# Mutations in a Nanobody Against a Dps Family Protein

The target was a Dps family protein from unclassified Fulvivirgaceae.

Target sequence: MSNVNMIGIEIQEAERIAEELNGLLSDLQIFYQNLRGFHWNIQGQGFFDLHQKFEELYNEAAVNIDDVAERILALDAVPFHSFENYLSNSGIQSTTNVHDAETAVMTVVNNLQKLIIKEKEVLSLANEADDEGSATLVSDMIKVHEKTSWMFRAWLK

Starting nanobody sequence: QVQLVESGGGLVQAGGSLRLSCAASGFTGDIFFMGWYRQAPGKEREFVAAIDWEDGDTYYADSVKGRFTISRDNAKNTVYLQMNSLKPEDTAVYYCAVLASARSGGNLLELYWGQGTQVTVSS

Predicted starting complex, target first:
Amino acid sequence: MSNVNMIGIEIQEAERIAEELNGLLSDLQIFYQNLRGFHWNIQGQGFFDLHQKFEELYNEAAVNIDDVAERILALDAVPFHSFENYLSNSGIQSTTNVHDAETAVMTVVNNLQKLIIKEKEVLSLANEADDEGSATLVSDMIKVHEKTSWMFRAWLK
Amino acid sequence: QVQLVESGGGLVQAGGSLRLSCAASGFTGDIFFMGWYRQAPGKEREFVAAIDWEDGDTYYADSVKGRFTISRDNAKNTVYLQMNSLKPEDTAVYYCAVLASARSGGNLLELYWGQGTQVTVSS
């Protein structure tokens, strides 16, 4: 009995991958809003550079959000699409009342670590399932997020 | 309610040492970062040092590297700042800061500030 979906992935494996992708989607949504908050509220030293950099990051996150949501759809699953689902399923916490550069940057570094861990978990499942589409998506995100983490950690030095 | 209690400030001669402490209480949530900022008269508040509560990584402003050491006691929710080789330029009100959630399982981290403790370094 063949138990594969329309893109040739075993149905139970596709469901596991979609579940993990919904976790990643939730993380990206909270990260996205944290970055917007930092962009709006940053004050003090480094303002111009960080204001611009946070905007670049949240625009990147918006693209990643759409790509992840559409990959979930391609796997015949439903992407989470309510704030309640994102808050309930994210390992990244919302952040408020942060106006200083150092706290914002340290928080971005922490959020990126959580994103990279989740992306690597998806990558492992995707490789086991021969799901090249999901594997390529998260591999590209991992490379970019690892570089971003290094740059923000260098800013803190 | 979340409370930060700083101690250890005072008057010290240049070249001397002080140790600040800050205990966080009044919450059941998670601490994300704890650290220290300072504000000299007529200047903006500036970052001094912080510690990531999860992995213990430390961060320092360039002006204090090699002279100040931040450390923690997780059991007491307390952060310490050992200040060595103090200079008159270190004179400031030192503020403890914590990025934390007030309740376990809370969705929101918030930055809380202590009342500040005066450090005065005489020449």
């Amino acid at each position: 009995m063949s138990n594969v979906n329309m893109i040739g992935i075993e149905i139970q494996e596709a469901e596991r991958i979609a579940e993990e992708l919904n976790g990643l989607l939730s993380d990206l949504q909270i990260f996205y809003q944290n970055l917007r908050g930092f962009h709006w509220n940053i004050q003090g030293q480094g303002f111009f550079d960080l204001h611009q950099k946070f905007e670049e990051l949240y625009n990147e996150a918006a693209v990643n959000i759409d790509d992840v949501a559409e990959r979930i759809l391609a796997l015949d699953a439903v992407p989470f699409h309510s704030f309640e689902n994102y808050l309930s399923n994210s390992g990244i916490q919302s952040t408020t009342n942060v106006h200083d550069a150092e706290t914002a940057v340290m928080t971005v570094v922490n959020n990126l670590q959580k994103l990279i861990i989740k992306e690597k978990e998806v990558l492992s499942l995707a490789n086991e399932a021969d799901d090249e589409g999901s594997a390529t998506l998260v591999s590209d995100m991992i490379k970019v997020h690892e570089k971003t983490s290094w740059m923000f950690r260098a800013w803190l030095k | 309610q979340v409370q930060l209690v700083e101690s250890g400030g005072g008057l010290v001669q240049a070249g001397g040492s002080l140790r600040l402490s800050c205990a966080a209480s009044g919450f059941t949530g998670d601490i994300f970062f704890m650290g220290w900022y300072r504000q000299a008269p007529g200047k903006e508040r500036e970052f001094v040092a912080a510690i990531d509560w999860e992995d213990g990584d430390t961060y320092y402003a360039d002006s204090v590297k090699g002279r100040f050491t931040i450390s923690r006691d997780n059991a007491k929710n307390t952060v310490y700042l050992q200040m060595n080789s103090l200079k008159p330029e270190d004179t400031a009100v030192y503020y403890c800061a914590v990025l934390a959630s007030a309740r376990s399982g809370g969705n929101l981290l918030e930055l809380y500030w202590g009342q500040g403790t005066q450090v005065t370094v005489s020449s």

Every structure and outcome below is a structure prediction model's view of the interface, not a laboratory measurement. Residues are numbered sequentially along each chain.

## 1. L108Y

In this model, L108Y appeared to leave the binder much worse at binding the target than the starting design. L108, in CDR3, had rested against the target's S94, T95 and T96. With tyrosine there, the model could not settle on an interface, so Y108's contacts are unknown. The larger, hydroxyl-bearing ring may have suited this strand less well than leucine's compact, nonpolar side chain. The starting design was kept.

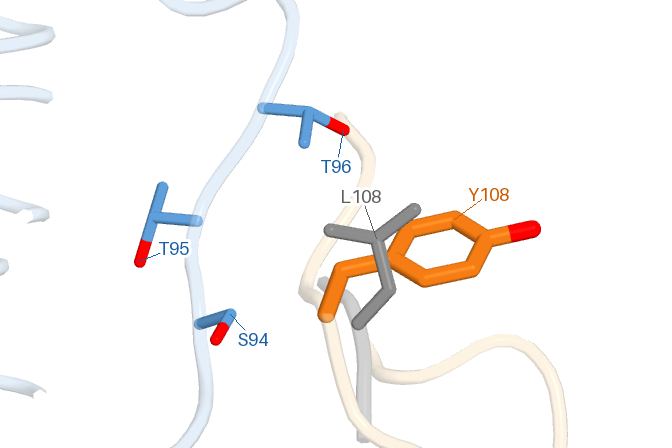
Close-up of L108Y with the target's S94, T95 and T96; the old side chain is gray, the new one orange and the target's residues blue. The close-ups each come from a single predicted structure, whose polar contacts are dashed; the text follows the consensus of the predictions, so the two can differ.

## 2. E54R and L109I

Carrying E54R and L109I, the binder was predicted to form a far weaker interaction than that of the best design so far, still the starting one. E54, in CDR2, had hydrogen-bonded to the target's N110 and formed a salt bridge with its K114. L109, in CDR3, had sat against Q93 and T95 while its backbone paired with S94 and T96. Neither new residue was placed reliably. Arginine's positive charge would be expected to repel K114, but the two mutations were not separated. Neither was kept.

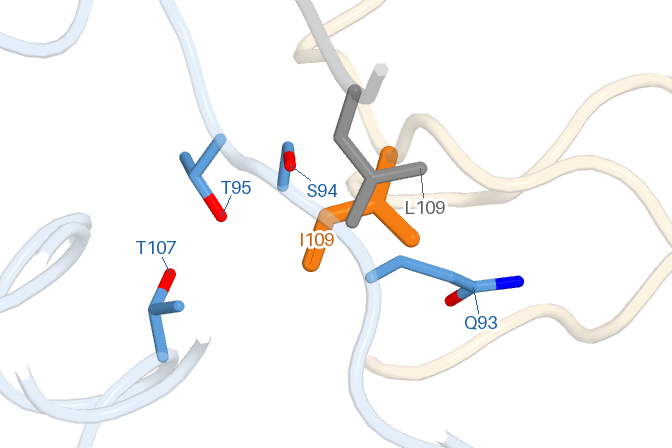
Close-up of L109I with the target's Q93, S94, T95 and T107.

## 3. F32S

It would seem that F32S left predicted affinity for the target higher than in the starting design. F32, in CDR1, had lain against the target's N110; S32 kept no lasting contact with the target. Elsewhere, the binder's N107 side chain gained a hydrogen bond to the backbone of L87, while E54 lost its salt bridge with K114. An aromatic ring against a polar asparagine may have been a poor match that cost little to give up. F32S was carried forward.

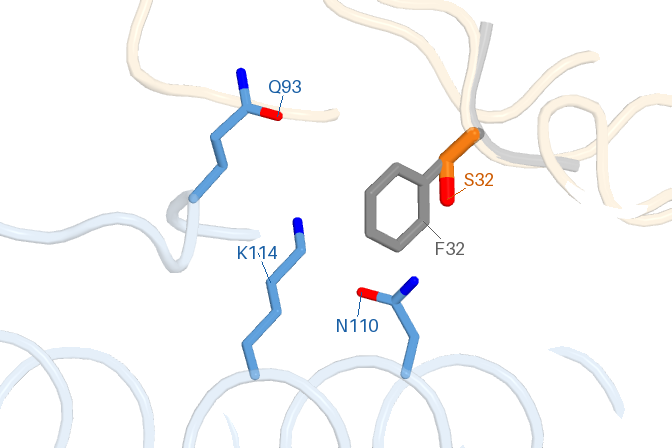
Close-up of F32S with the target's Q93, N110 and K114.

## 4. F33V and Y59F

With F33V and Y59F, the binder appeared to bind the target far less tightly in the prediction than the best design so far. F33, in CDR1, had covered the target's M106, and Y59, in CDR2, had touched both M106 and L156. The model gave no dependable placement for either replacement. Valine offers less nonpolar surface than phenylalanine, and Y59F removes a hydroxyl, so either change could have contributed. Both were dropped.

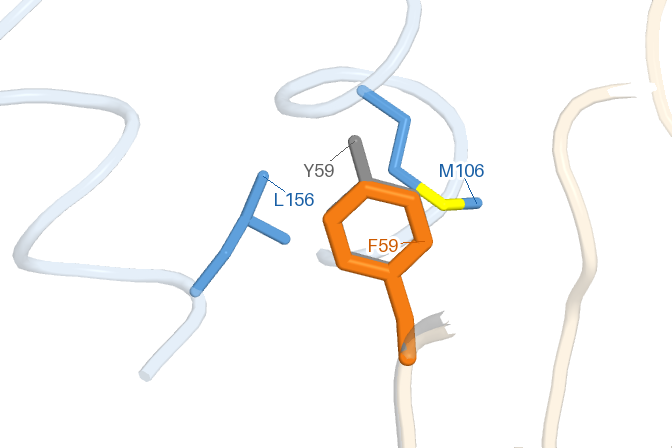
Close-up of Y59F, laid onto the earlier design's pose, with the target's M106 and L156.

## 5. D52N and S101P

D52N and S101P rendered the binder more potent, by prediction, than the F32S design. Both positions were marginal before and after: residue 52, in CDR2, grazed the target's N110, and residue 101, in CDR3, grazed Q93. The larger shifts were elsewhere. F33 now reached N110 and E54 regained its salt bridge with K114, while N107 lost its hydrogen bonds to L87 and S94. Asparagine may suit the polar, uncharged N110 better than aspartate, though the pair cannot be untangled. Both mutations joined F32S in the best design so far.

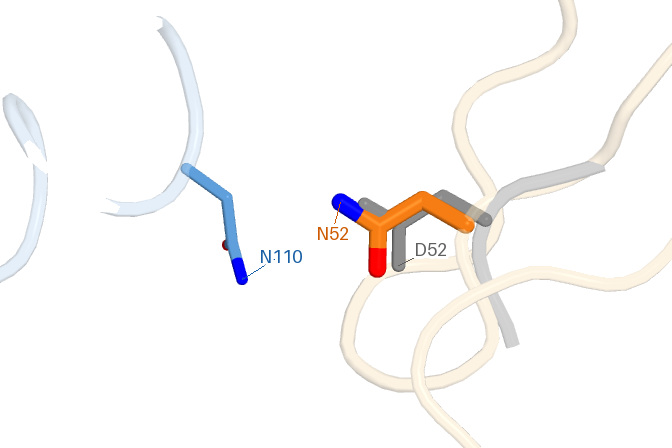
Close-up of D52N with the target's N110.

## 6. F33Y

For F33Y, the predicted direction of binding was downward from the best design so far. F33 had lain against the target's M106 and N110; Y33 kept M106 but exchanged N110 for T103. The aromatic ring was retained, so the added hydroxyl may have been unwelcome beside the nonpolar M106. F33 was retained.

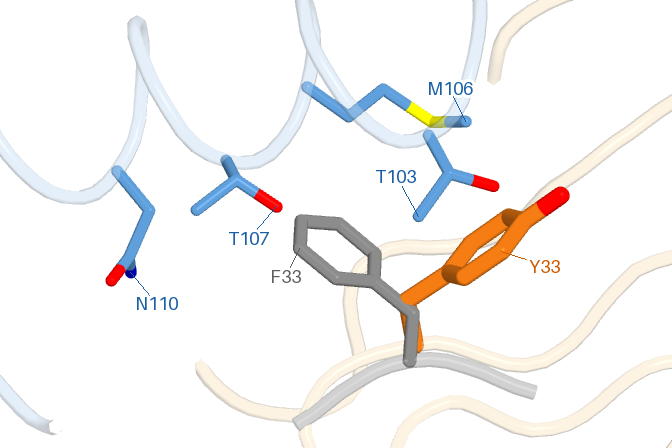
Close-up of F33Y with the target's T103, M106, T107 and N110.

## 7. Y59S and N107T

In this model, Y59S and N107T appeared to leave the binder much worse at binding the target than the best design so far. Y59 had lain across the target's M106 and L156, while N107, in CDR3, had only brushed Q93 and S94. Neither new side chain could be located with confidence. Serine is too small to replace tyrosine's broad surface, which may explain part of the loss, but N107T was not tested alone. Neither mutation was kept.

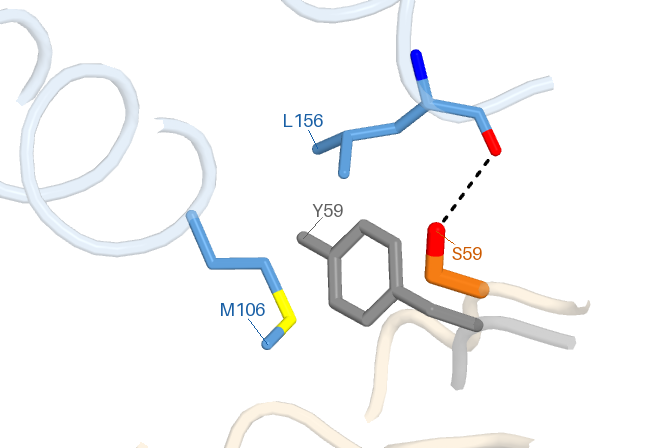
Close-up of Y59S with the target's M106 and L156.

## 8. L111Y

Carrying L111Y, the binder was predicted to form a far weaker interaction than that of the best design so far. L111, in CDR3, had made only light contact with the target's T96, N97, V98, D100 and T103. The model found no reliable arrangement for Y111. Tyrosine is bulkier than leucine, and this spot may have lacked room for it. L111 stayed.

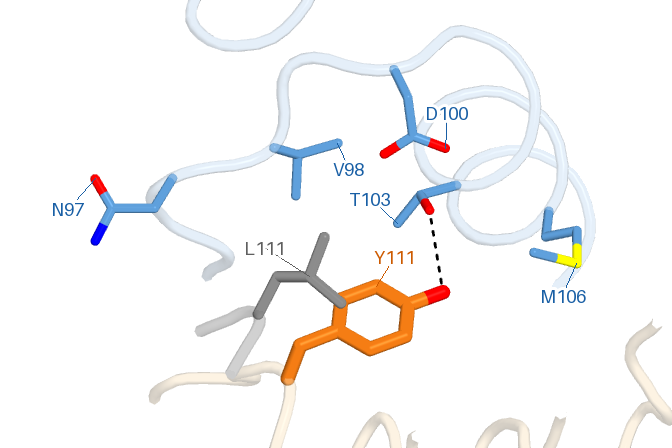
Close-up of L111Y with the target's N97, V98, D100, T103 and M106.

## 9. L109D

It would seem that L109D left predicted affinity for the target lower than in the best design so far. D109 still touched the target's Q93, and its backbone hydrogen bonds with S94 and T96 survived, but the contact with T95 disappeared. Since the backbone pairing was intact, the loss probably came from replacing a nonpolar side chain with a charged one. L109 was retained.

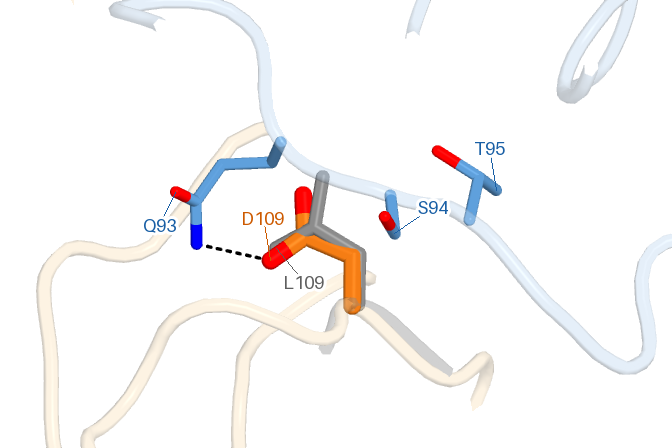
Close-up of L109D with the target's Q93, S94 and T95.

## 10. F33T

With F33T, the binder appeared to bind the target far less tightly in the prediction than the best design so far. F33 had covered the target's M106 and N110, and the model offered no trustworthy contacts for T33. Threonine is smaller and more polar, so it probably gave M106 too little nonpolar surface. F33 remained in place.

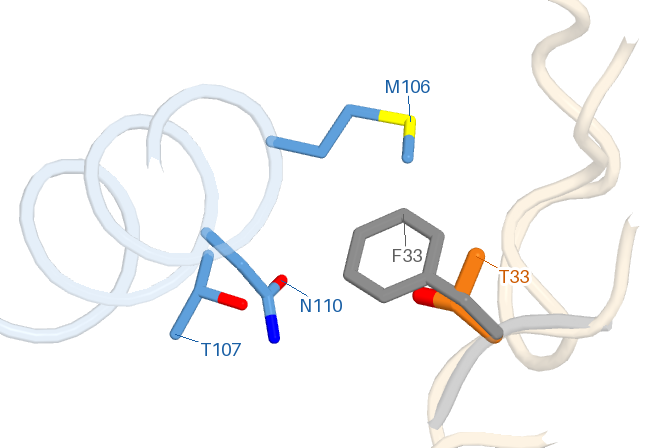
Close-up of F33T, laid onto the earlier design's pose, with the target's M106, T107 and N110.

## 11. Y59L and L111R

Y59L and L111R rendered the binder far less potent, by prediction, than the best design so far. The contacts do not explain this. L59 still met the target's M106 and L156, and R111 gained a salt bridge with D100 and a hydrogen bond to T103. N52 also bonded to N110, and N107 to L87 and S94. A richer list of contacts did not bring a better prediction, and the pair left open which mutation did the harm. Both were set aside.

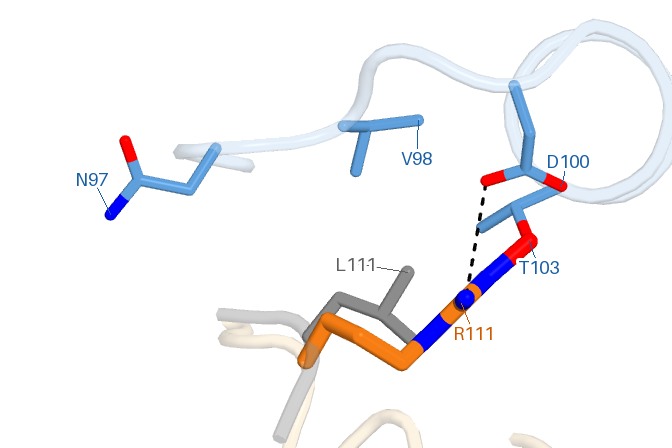
Close-up of L111R with the target's N97, V98, D100 and T103.

## 12. Y59L

For Y59L alone, the predicted direction of binding was steeply downward from the best design so far. L59 again touched the target's M106 and L156, and N52 and N107 gained hydrogen bonds to N110 and S94, though F33 lost its contact with N110. Leucine kept the nonpolar character but not the aromatic ring or hydroxyl, which suggests that one or both mattered here. This mutation was sufficient for a large predicted loss without L111R. Y59 was kept.

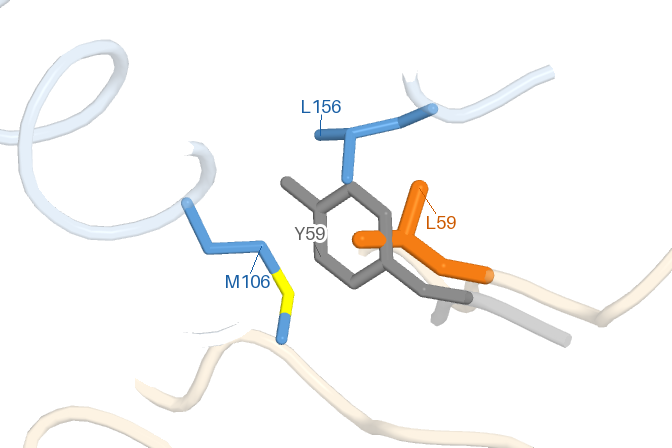
Close-up of Y59L with the target's M106 and L156.

## 13. D55H

In this model, D55H appeared to leave the binder about as good at binding the target as the best design so far. D55, in CDR2, had scarcely met the target's Q113, whereas H55 lay against it and formed a hydrogen bond. At the same time, E54 lost its salt bridge with K114. The gain and the loss may have offset each other. D55H was not carried forward.

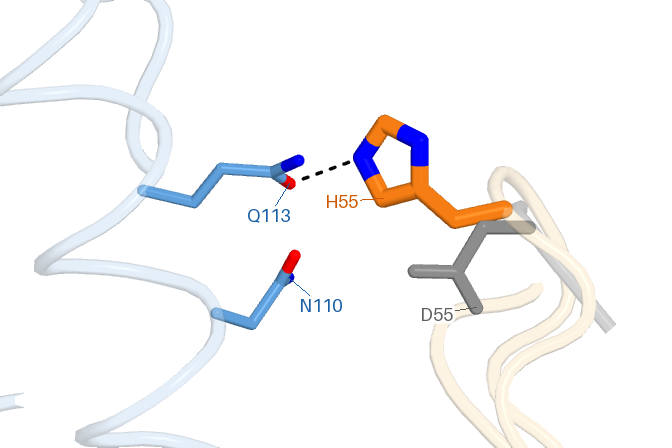
Close-up of D55H with the target's N110 and Q113.

## 14. Y59D and L109P

Carrying Y59D and L109P, the binder was predicted to form a far weaker interaction than that of the best design so far. Y59 had covered the target's M106 and L156; L109 had touched Q93 and T95 while its backbone paired with S94 and T96. Neither replacement was placed with confidence. Aspartate puts a charge beside nonpolar residues, and proline lacks the backbone N–H that such pairing often uses, so either could have hurt. Both were rejected.

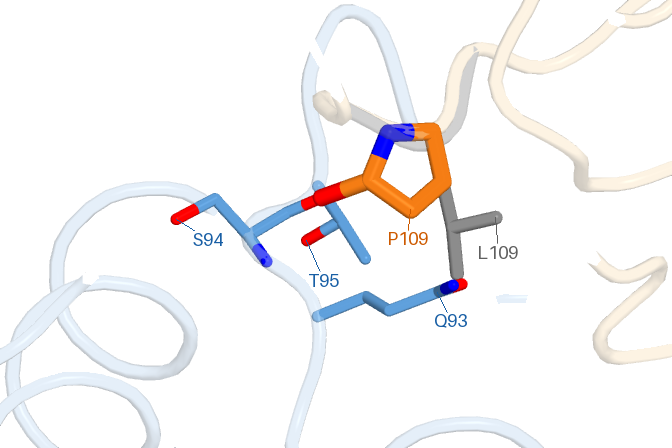
Close-up of L109P with the target's Q93, S94 and T95.

## 15. F33M and N107S

It would seem that F33M and N107S left predicted affinity for the target far lower than in the best design so far. F33 had lain against the target's M106 and N110, and N107 had skimmed Q93 and S94. The new contacts were too uncertain to read. Methionine is also nonpolar, so polarity at position 33 does not account for the result, and the mutations were not separated. Neither was kept.

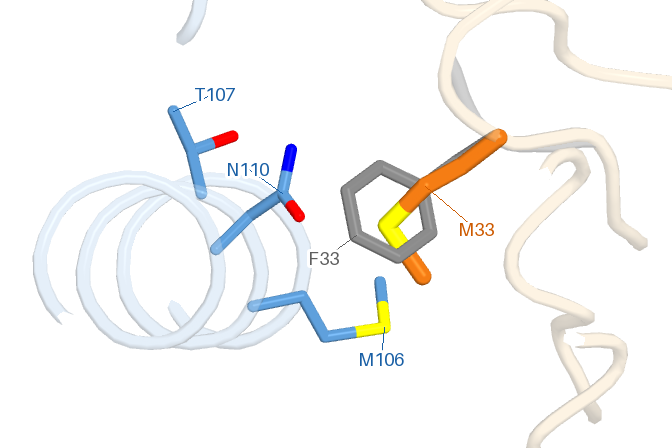
Close-up of F33M, laid onto the earlier design's pose, with the target's M106, T107 and N110.

## 16. F33I

With F33I, the binder appeared to bind the target more tightly in the prediction than the best design so far. I33 stayed against the target's M106 and met T103 instead of N110. N110 was then engaged by polar neighbours: N52 gained a hydrogen bond to it, and E54 gained both a hydrogen bond and close contact. Isoleucine may have kept the nonpolar match to M106 while leaving N110 to better-suited partners. F33I joined F32S, D52N and S101P.

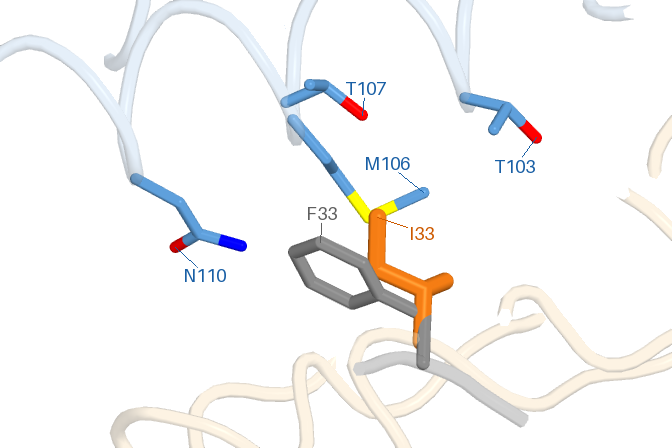
Close-up of F33I with the target's T103, M106, T107 and N110.

## 17. N107D

N107D rendered the binder neither clearly more nor clearly less potent, by prediction, than the best design so far. N107 had paired with the target's S94, backbone to backbone; D107 only skimmed Q93 and S94. That pairing therefore seems to have carried little weight by itself. N107 was retained.

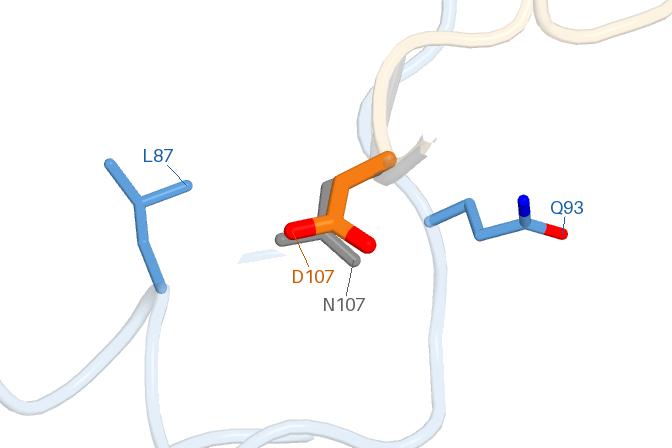
Close-up of N107D with the target's L87 and Q93.

## Final design

The overall best was the mutant carrying F32S, D52N, S101P and F33I, predicted to bind far better than the starting design.

Final nanobody sequence: QVQLVESGGGLVQAGGSLRLSCAASGFTGDISIMGWYRQAPGKEREFVAAINWEDGDTYYADSVKGRFTISRDNAKNTVYLQMNSLKPEDTAVYYCAVLAPARSGGNLLELYWGQGTQVTVSS

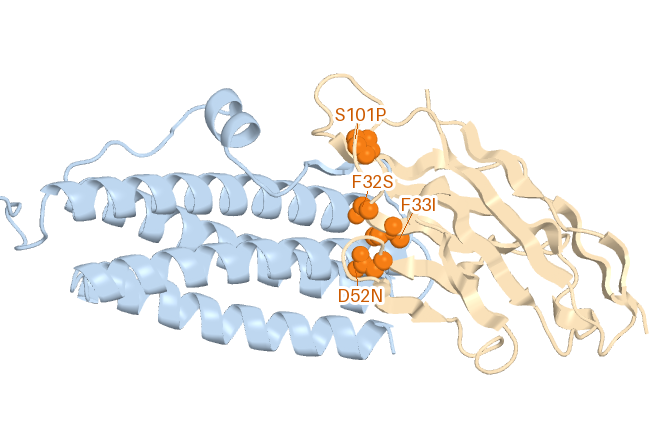
The whole final complex, with the target pale blue, the binder pale orange and the side chains that differ from the start shown as orange spheres.

## What this target wants from a binder

The predictions favor a nonpolar centre flanked by polar contacts. At the centre is the target's M106, met by binder positions 33 and 59. Position 33 favored isoleucine over phenylalanine, while tyrosine and threonine fared worse. Valine and methionine were tried only alongside other mutations, so their own effects are unresolved. Position 59 is best left as tyrosine: leucine alone brought a large predicted loss despite touching the same target residues.

In CDR3, leucine is favored at 108, 109 and 111. Tyrosine at 108 or 111 and aspartate at 109 each did worse alone, so added bulk or charge is best avoided there. Position 107 tolerated aspartate.

Around the target's N110 and K114, polar N52 and acidic E54 fit the chemistry, and arginine at 54 is a doubtful choice, though it was tested only together with L109I. The E54–K114 salt bridge came and went without tracking the outcome, so it should not be treated as decisive. At position 32, serine was favored over phenylalanine. D52N and S101P helped as a pair, and their separate contributions remain unknown.

Counting contacts is not enough: the mutant with an added salt bridge to D100 was still predicted to be far worse.